The binder covered a surface of the PTS EIIA type-2 domain-containing protein from Candidatus Schekmanbacteria where a largely hydrophobic helix face meets strand residues and charged loops. The binder was a 65-residue helical miniprotein.

Target sequence: MFSQFLFEDQVYLDLKAKNSFGCFLEMLRCLEDSKIIKDKAPILTALMTREELEPTSVGCNIAFPHARTFQLEKPILIIGRSKEGIDFYSRDGKKINFVFMLLFPRKFNELYLELVGEIMRFLSNSALLDCLQKINTPEELITLIKEIEKNMEKGFLN

Starting binder: MPTPDQRAKFFIALMLLENGEPERAAKILARLVEEDPALRPIREAFEEGVRSGTFRPFSRLVFGQ

This is the structural model for those sequences.
Amino acid sequence: MFSQFLFEDQVYLDLKAKNSFGCFLEMLRCLEDSKIIKDKAPILTALMTREELEPTSVGCNIAFPHARTFQLEKPILIIGRSKEGIDFYSRDGKKINFVFMLLFPRKFNELYLELVGEIMRFLSNSALLDCLQKINTPEELITLIKEIEKNMEKGFLN
Amino acid sequence: MPTPDQRAKFFIALMLLENGEPERAAKILARLVEEDPALRPIREAFEEGVRSGTFRPFSRLVFGQ
């Protein structure tokens, strides 16, 4: 379900950033260069503002940053990988190897809550990180995500 | 420890609070505790976070941080 908002040009398997600010800048720059967004600056500010409330690290070396923007008509999911790890300033000191960034249109709706819930349930899969580390291409990543998504329980939708 | 579904709802509650919808966040928290009273300490940590401005105790209980 959430994979409908994920495409190959939104997957970045070799992030160089060392911390959350650099990570958001790197990922947003790629989106800007691909013309998926027009101006990274306000989105970067929104992501950093959300991160300041409480780091979006959600366990298993995964972070789930999110923000709303006027620049989109529908949600997009952007996935980044860092083999070396990115400091999201998690309280347990662990670094982030995968980033699931969700950007929404400014208009809030129940689809937004549904997507966040689906993604959070997906990120709670205990074998997920091992599987994600082994992929070599954006196409392989998207295929894996779709397979896992199909096997997920849909009880959250009620 | 919260289930994956419970963790998702706690994450959504924090997101709703940040987006200026505290009544919706409180409704989610109330339902979570109604369905599973063992989650009451996590709701209390969330409410303390609202008063104090820091959500570290909440995040520790939900995400193990």

All structures and effects on binding were computed, not measured, and reflect how a structure prediction model judged the interface. Each design was built on and compared with the template, the best binder so far, and its mutations were carried forward only where stated.

## Design 1

D5F + F55H replaced a helix 1 salt bridge to target R121 and a loop contact with target L53 and E54. Predicted affinity was lower. Binder F5 only grazed the target, and H55 traded packing for a backbone hydrogen bond to target E54. Either loss could have been responsible.

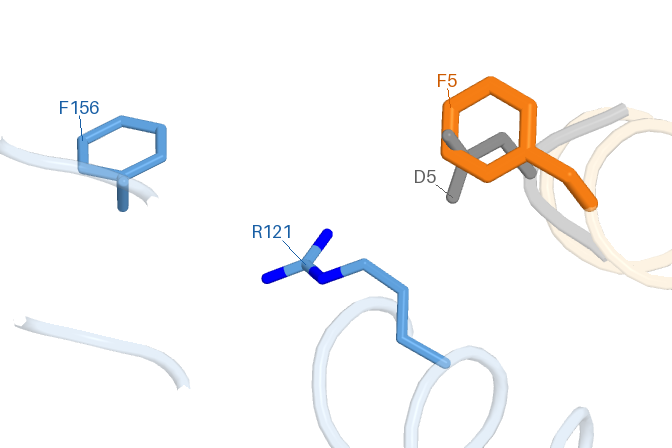
D5F near target R121 and F156, with the old side chain gray, the new one orange and target residues blue. Only one of the repeated predictions is pictured each time, with dashes for its possible hydrogen bonds; the description keeps to bonds found in a majority of the models.

## Design 2

E18T + S59R + F63M altered helix 1 where it met target R50 and L53, and helix 4 where it met target E54, V58 and M120. Predicted affinity was far lower. The binder could not be placed reliably, so no contact could be blamed.

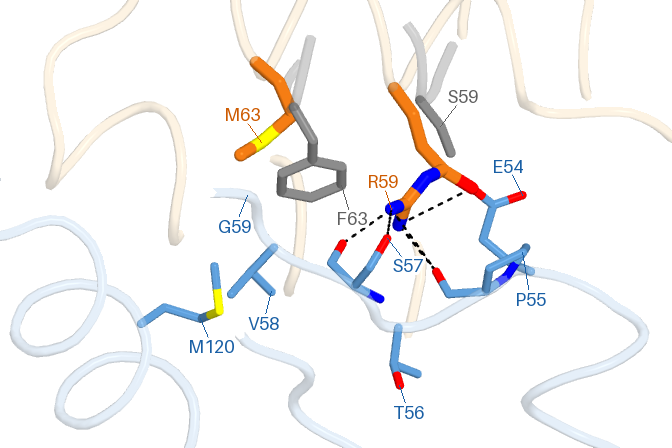
S59R and F63M with target E54, V58 and M120.

## Design 3

In R7M + M15F + R24H, helix 1 gave up hydrogen bonds to target V58 and S124 and a methionine against target H66, Y112 and V116, while helix 2 gave up a salt bridge to target E110. Predicted affinity fell steeply. No dependable complex emerged to explain why.

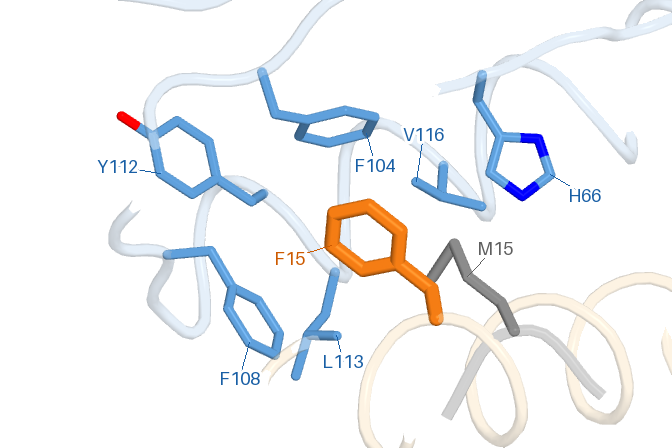
M15F among target H66, Y112, L113 and V116.

## Design 4

F11W enlarged a helix 1 ring nestled among target V58, F64, H66, V116 and M120. This lowered predicted affinity. Tryptophan reached target T56 but left V116, and binder A8, L14 and F55 lost contacts, suggesting that the pocket accommodated the larger ring poorly.

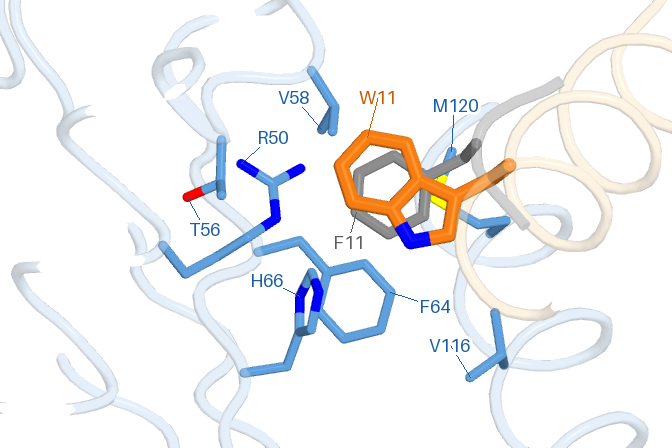
F11W among target T56, V58, F64, H66, V116 and M120.

## Design 5

N19E put a charge on a helix 1 residue that touched target R68 and hydrogen-bonded to target Y112. Predicted affinity was higher, and this design became the template. The glutamate formed a salt bridge with target R68, the likely source of the gain.

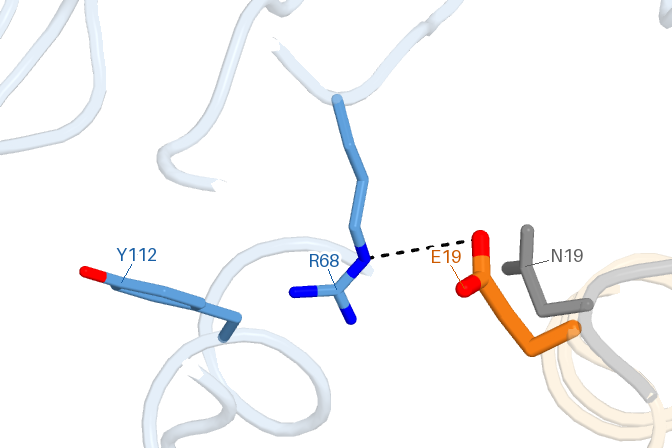
N19E beside target R68 and Y112.

## Design 6

P4L + R7S + Q65Y changed helix 1 contacts with target S124 and V58, and the C-terminal residue hydrogen-bonded to target S57. A much lower predicted affinity resulted. The binder shifted: L4 lay against target L123 and S124, but S7 hardly reached the target and Y65 made no lasting contact. The combined loss of polar interactions may have contributed.

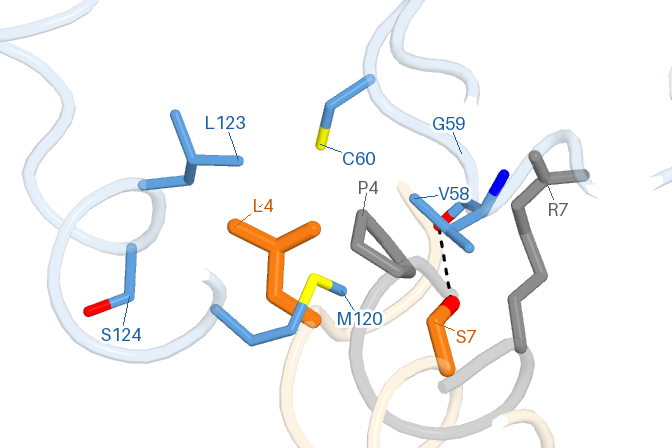
P4L and R7S near target V58, L123 and S124, with the old binder overlaid on the new pose.

## Design 7

E18D shortened a helix 1 side chain that, in this template, paired with target R50 and hydrogen-bonded to target H66. Predicted affinity dropped. Aspartate kept the salt bridge but lost the hydrogen bond and sat near the like-charged target E54, so reach apparently mattered alongside charge.

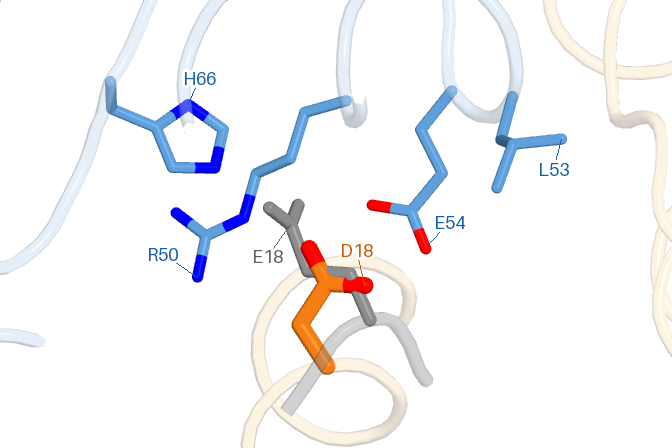
E18D with target R50, E54 and H66.

## Design 8

R7L + F11V + F63A removed hydrogen bonds to target V58 and S124 and both rings resting on target V58 and M120. Predicted affinity was far lower. The binding mode was uncertain, although stripping so much hydrophobic bulk was a plausible cause.

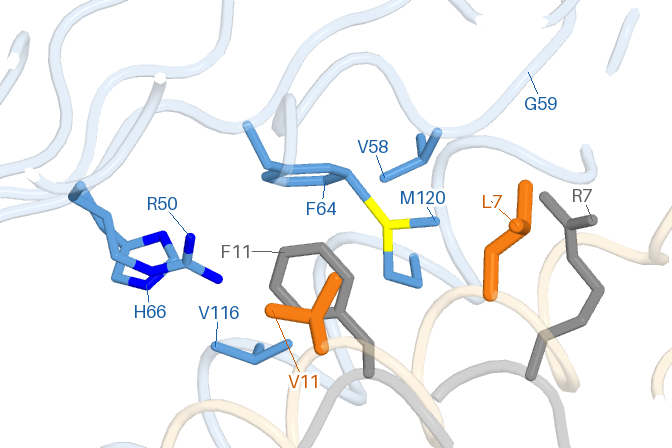
F11V and R7L with target V58, F64 and M120.

## Design 9

D5E + A8L + R56P altered helix 1 contacts with target R121 and G117, and helix 4 contacts with target E54 and R91. The loss in predicted affinity was large. No reliable arrangement was found; leucine may have crowded the target helix, or proline disturbed binder helix 4.

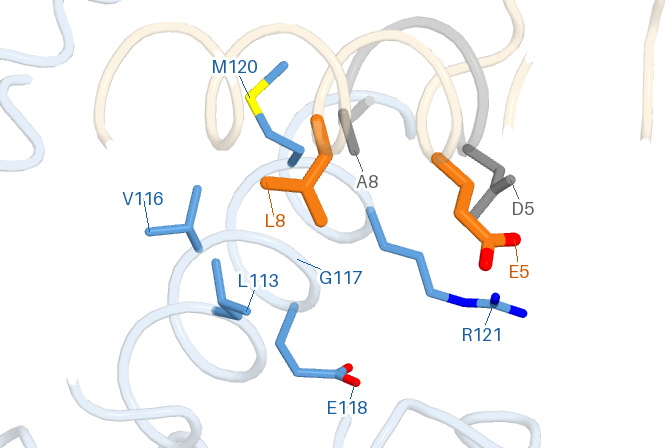
A8L and D5E facing target G117, M120 and R121.

## Design 10

M15V + Q65N shortened the helix 1 residue against target F104, L113 and V116, and the terminal partner of target S57. Predicted affinity was far higher, making this the template. Binder V15 sat against target Y112 and L113, N65 retained the hydrogen bonds, and binder E19 gained contact with target Y112. Compact valine may have seated the helix better, though neither mutation was tested alone.

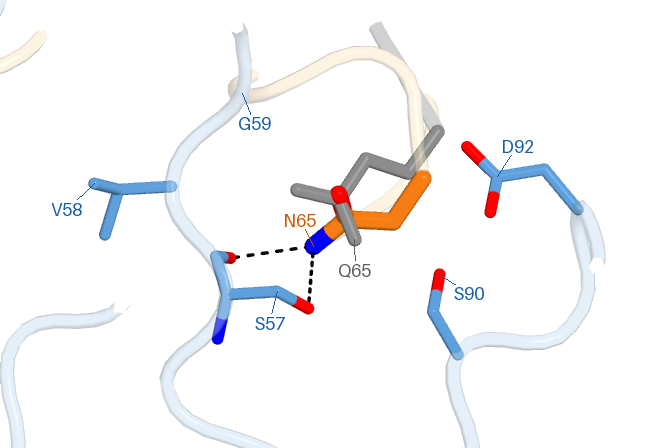
Q65N near target S57, S90 and D92.

## Design 11

L14K + F55Y + F63L replaced a helix 1 leucine that brushed target R50, and the rings covering target L53, E54, V58 and M120. Predicted affinity fell sharply. Binder K14 paired with target E54 but approached the positive R50, while Y55 and L63 packed less extensively. Repulsion and poorer packing probably outweighed the new salt bridge.

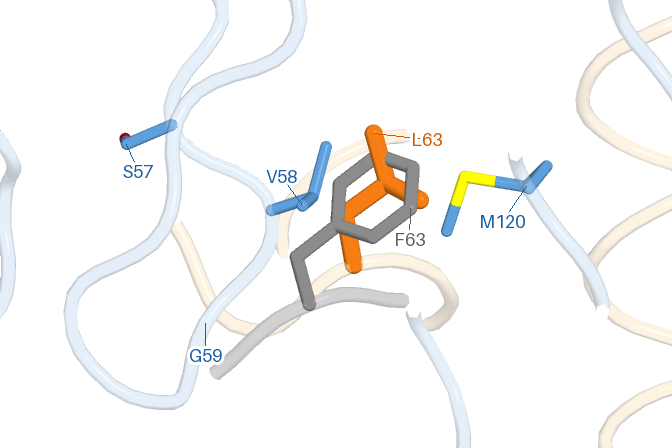
F63L beside target V58 and M120.

## Design 12

T54R changed a binder loop residue with no persistent target contact. Predicted affinity was essentially unchanged, and the mutation was not kept. Arginine likewise found no partner, consistent with a position outside the interface.

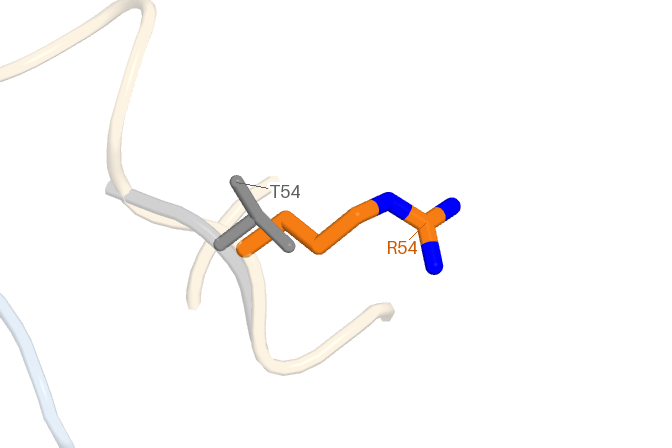
T54R, with no target residue close enough to draw.

## Design 13

R7W + V15M + E19Y replaced helix 1 residues that hydrogen-bonded to target V58 and S124, touched target Y112 and L113, and paired with target R68. Predicted affinity was much lower. The binder moved, and although Y19 and M15 made broad contacts, the salt bridges to target R68 and R121 disappeared. The added bulk may have displaced the helix.

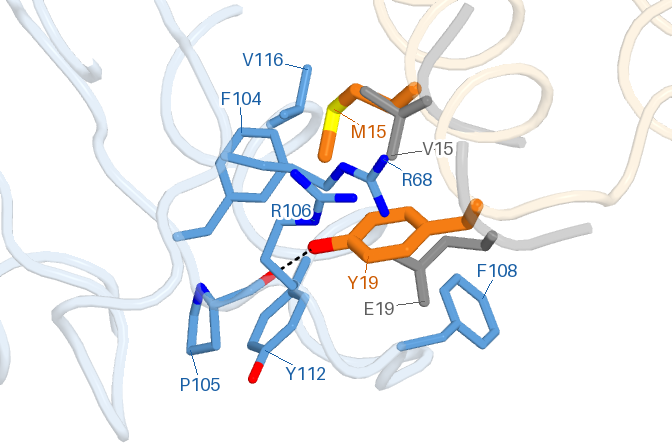
E19Y and V15M near target R68, F104 and Y112, with the old binder overlaid on the new pose.

## Design 14

F11Y + E18K + F63M changed the pocket-filling ring, the partner of target R50 and H66, and the ring on target V58 and M120. A large fall in predicted affinity followed. Binder Y11 hydrogen-bonded to target H66 but left V58, while M63 kept both contacts. Binder K18 faced target R50, making repulsion a likely contributor.

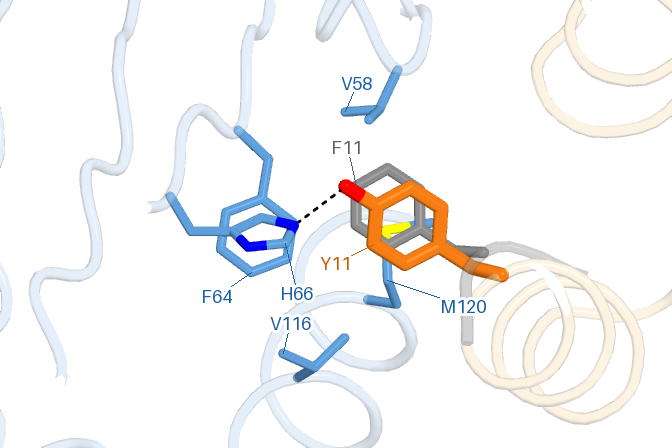
F11Y among target V58, F64, H66, V116 and M120.

## Design 15

R7K + I12V + R56T altered the hydrogen-bond donor to target V58 and S124, a helix 1 contact with target G117, and a helix 4 arginine beside target R91. Predicted affinity rose, and all three mutations entered the template. Binder T56 hydrogen-bonded to target E54 and R91, V12 touched target L113, and K7 made only glancing contact. Replacing repulsion with hydrogen bonds may have helped, but R56T was not isolated.

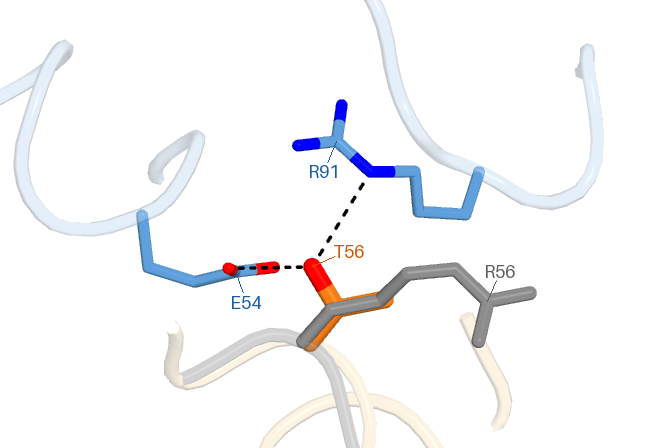
R56T with target E54 and R91.

## Design 16

E18R + F63I reversed the charge paired with target R50 and removed the ring on target V58 and M120. Predicted affinity was far lower. Binder R18 bridged to target E54 but lay near R50, and I63 scarcely met the surface. Both repulsion and lost packing probably counted.

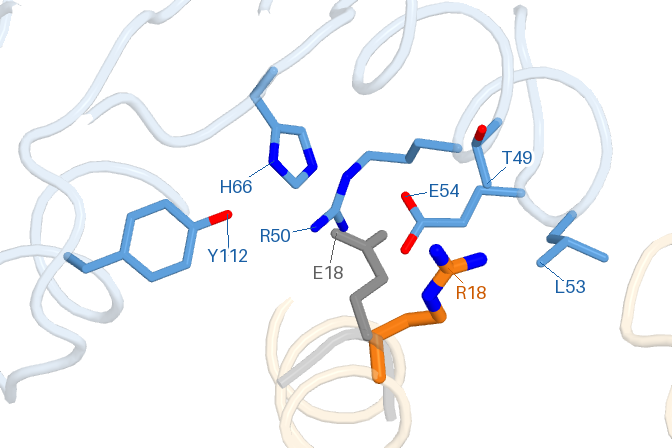
E18R near target R50, E54 and H66.

## Design 17

S59R + N65Q lengthened the helix 4 and terminal residues hydrogen-bonded to target E54 and S57, respectively. Predicted affinity declined. Binder R59 bonded to the target backbone at P55 and S57, but Q65 disengaged. Binder F55 and T56 also lost contacts with target E54, suggesting that arginine disrupted this polar cluster.

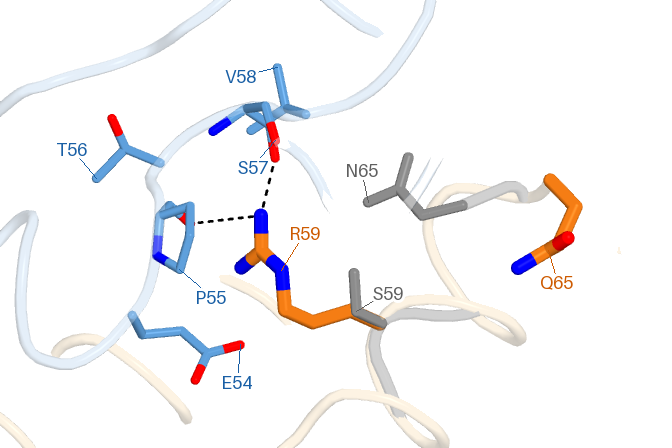
N65Q and S59R near target E54, P55 and S57, with the old binder overlaid on the new pose.

## Design 18

F55N put a polar side chain in place of the loop ring lying on target L53 and E54. Predicted affinity was lower. Asparagine touched only target E54, which lost its hydrogen bond to binder S59. The ring probably both covered target L53 and steadied neighboring contacts.

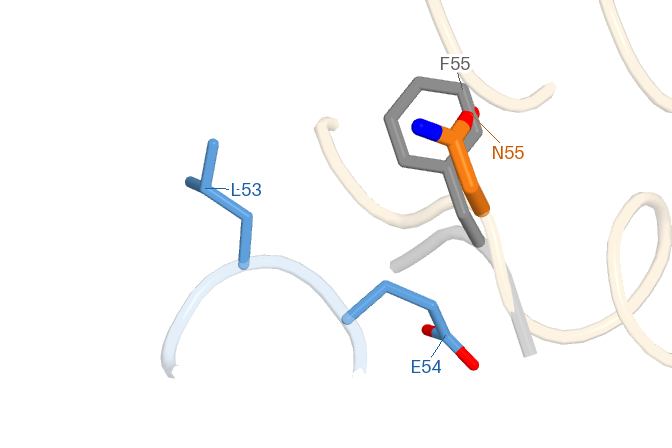
F55N beside target L53 and E54.

## Final design and target preferences

Design 15 was the best overall, carrying R7K + I12V + M15V + N19E + R56T + Q65N. Its interface was modelled with confidence, and its predicted affinity was far higher than that of the starting binder.

Final binder: MPTPDQKAKFFVALVLLEEGEPERAAKILARLVEEDPALRPIREAFEEGVRSGTFTPFSRLVFGN

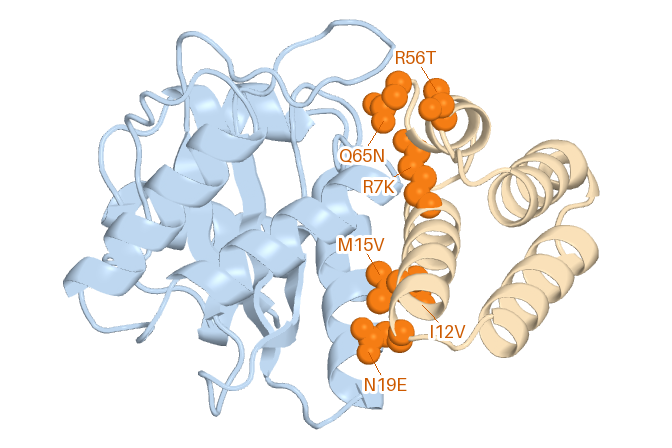
The final complex, with the target pale blue, the binder pale orange and side chains that differ from the start as orange spheres.

On binder helix 1, the predictions favored phenylalanine at 11 in the hydrophobic pocket, and compact residues at 8, 12 and 15 against the target helix. Acidic residues complemented the surrounding arginines: binder D5, E18 and E19 paired with target R121, R50 and R68, respectively. Further along the binder, they favored phenylalanines at 55 and 63 over target L53, V58 and M120, and short hydrogen-bonding residues at 56, 59 and 65 for target E54, R91 and S57.

Single mutations supported the preferences at 11, 18, 19 and 55; the others were inferred from combinations. The predictions argued against a positive or shortened side chain at 18, a larger ring at 11, added bulk at 8, 15 or 59, and loss of the aromatic packing at 55 or 63.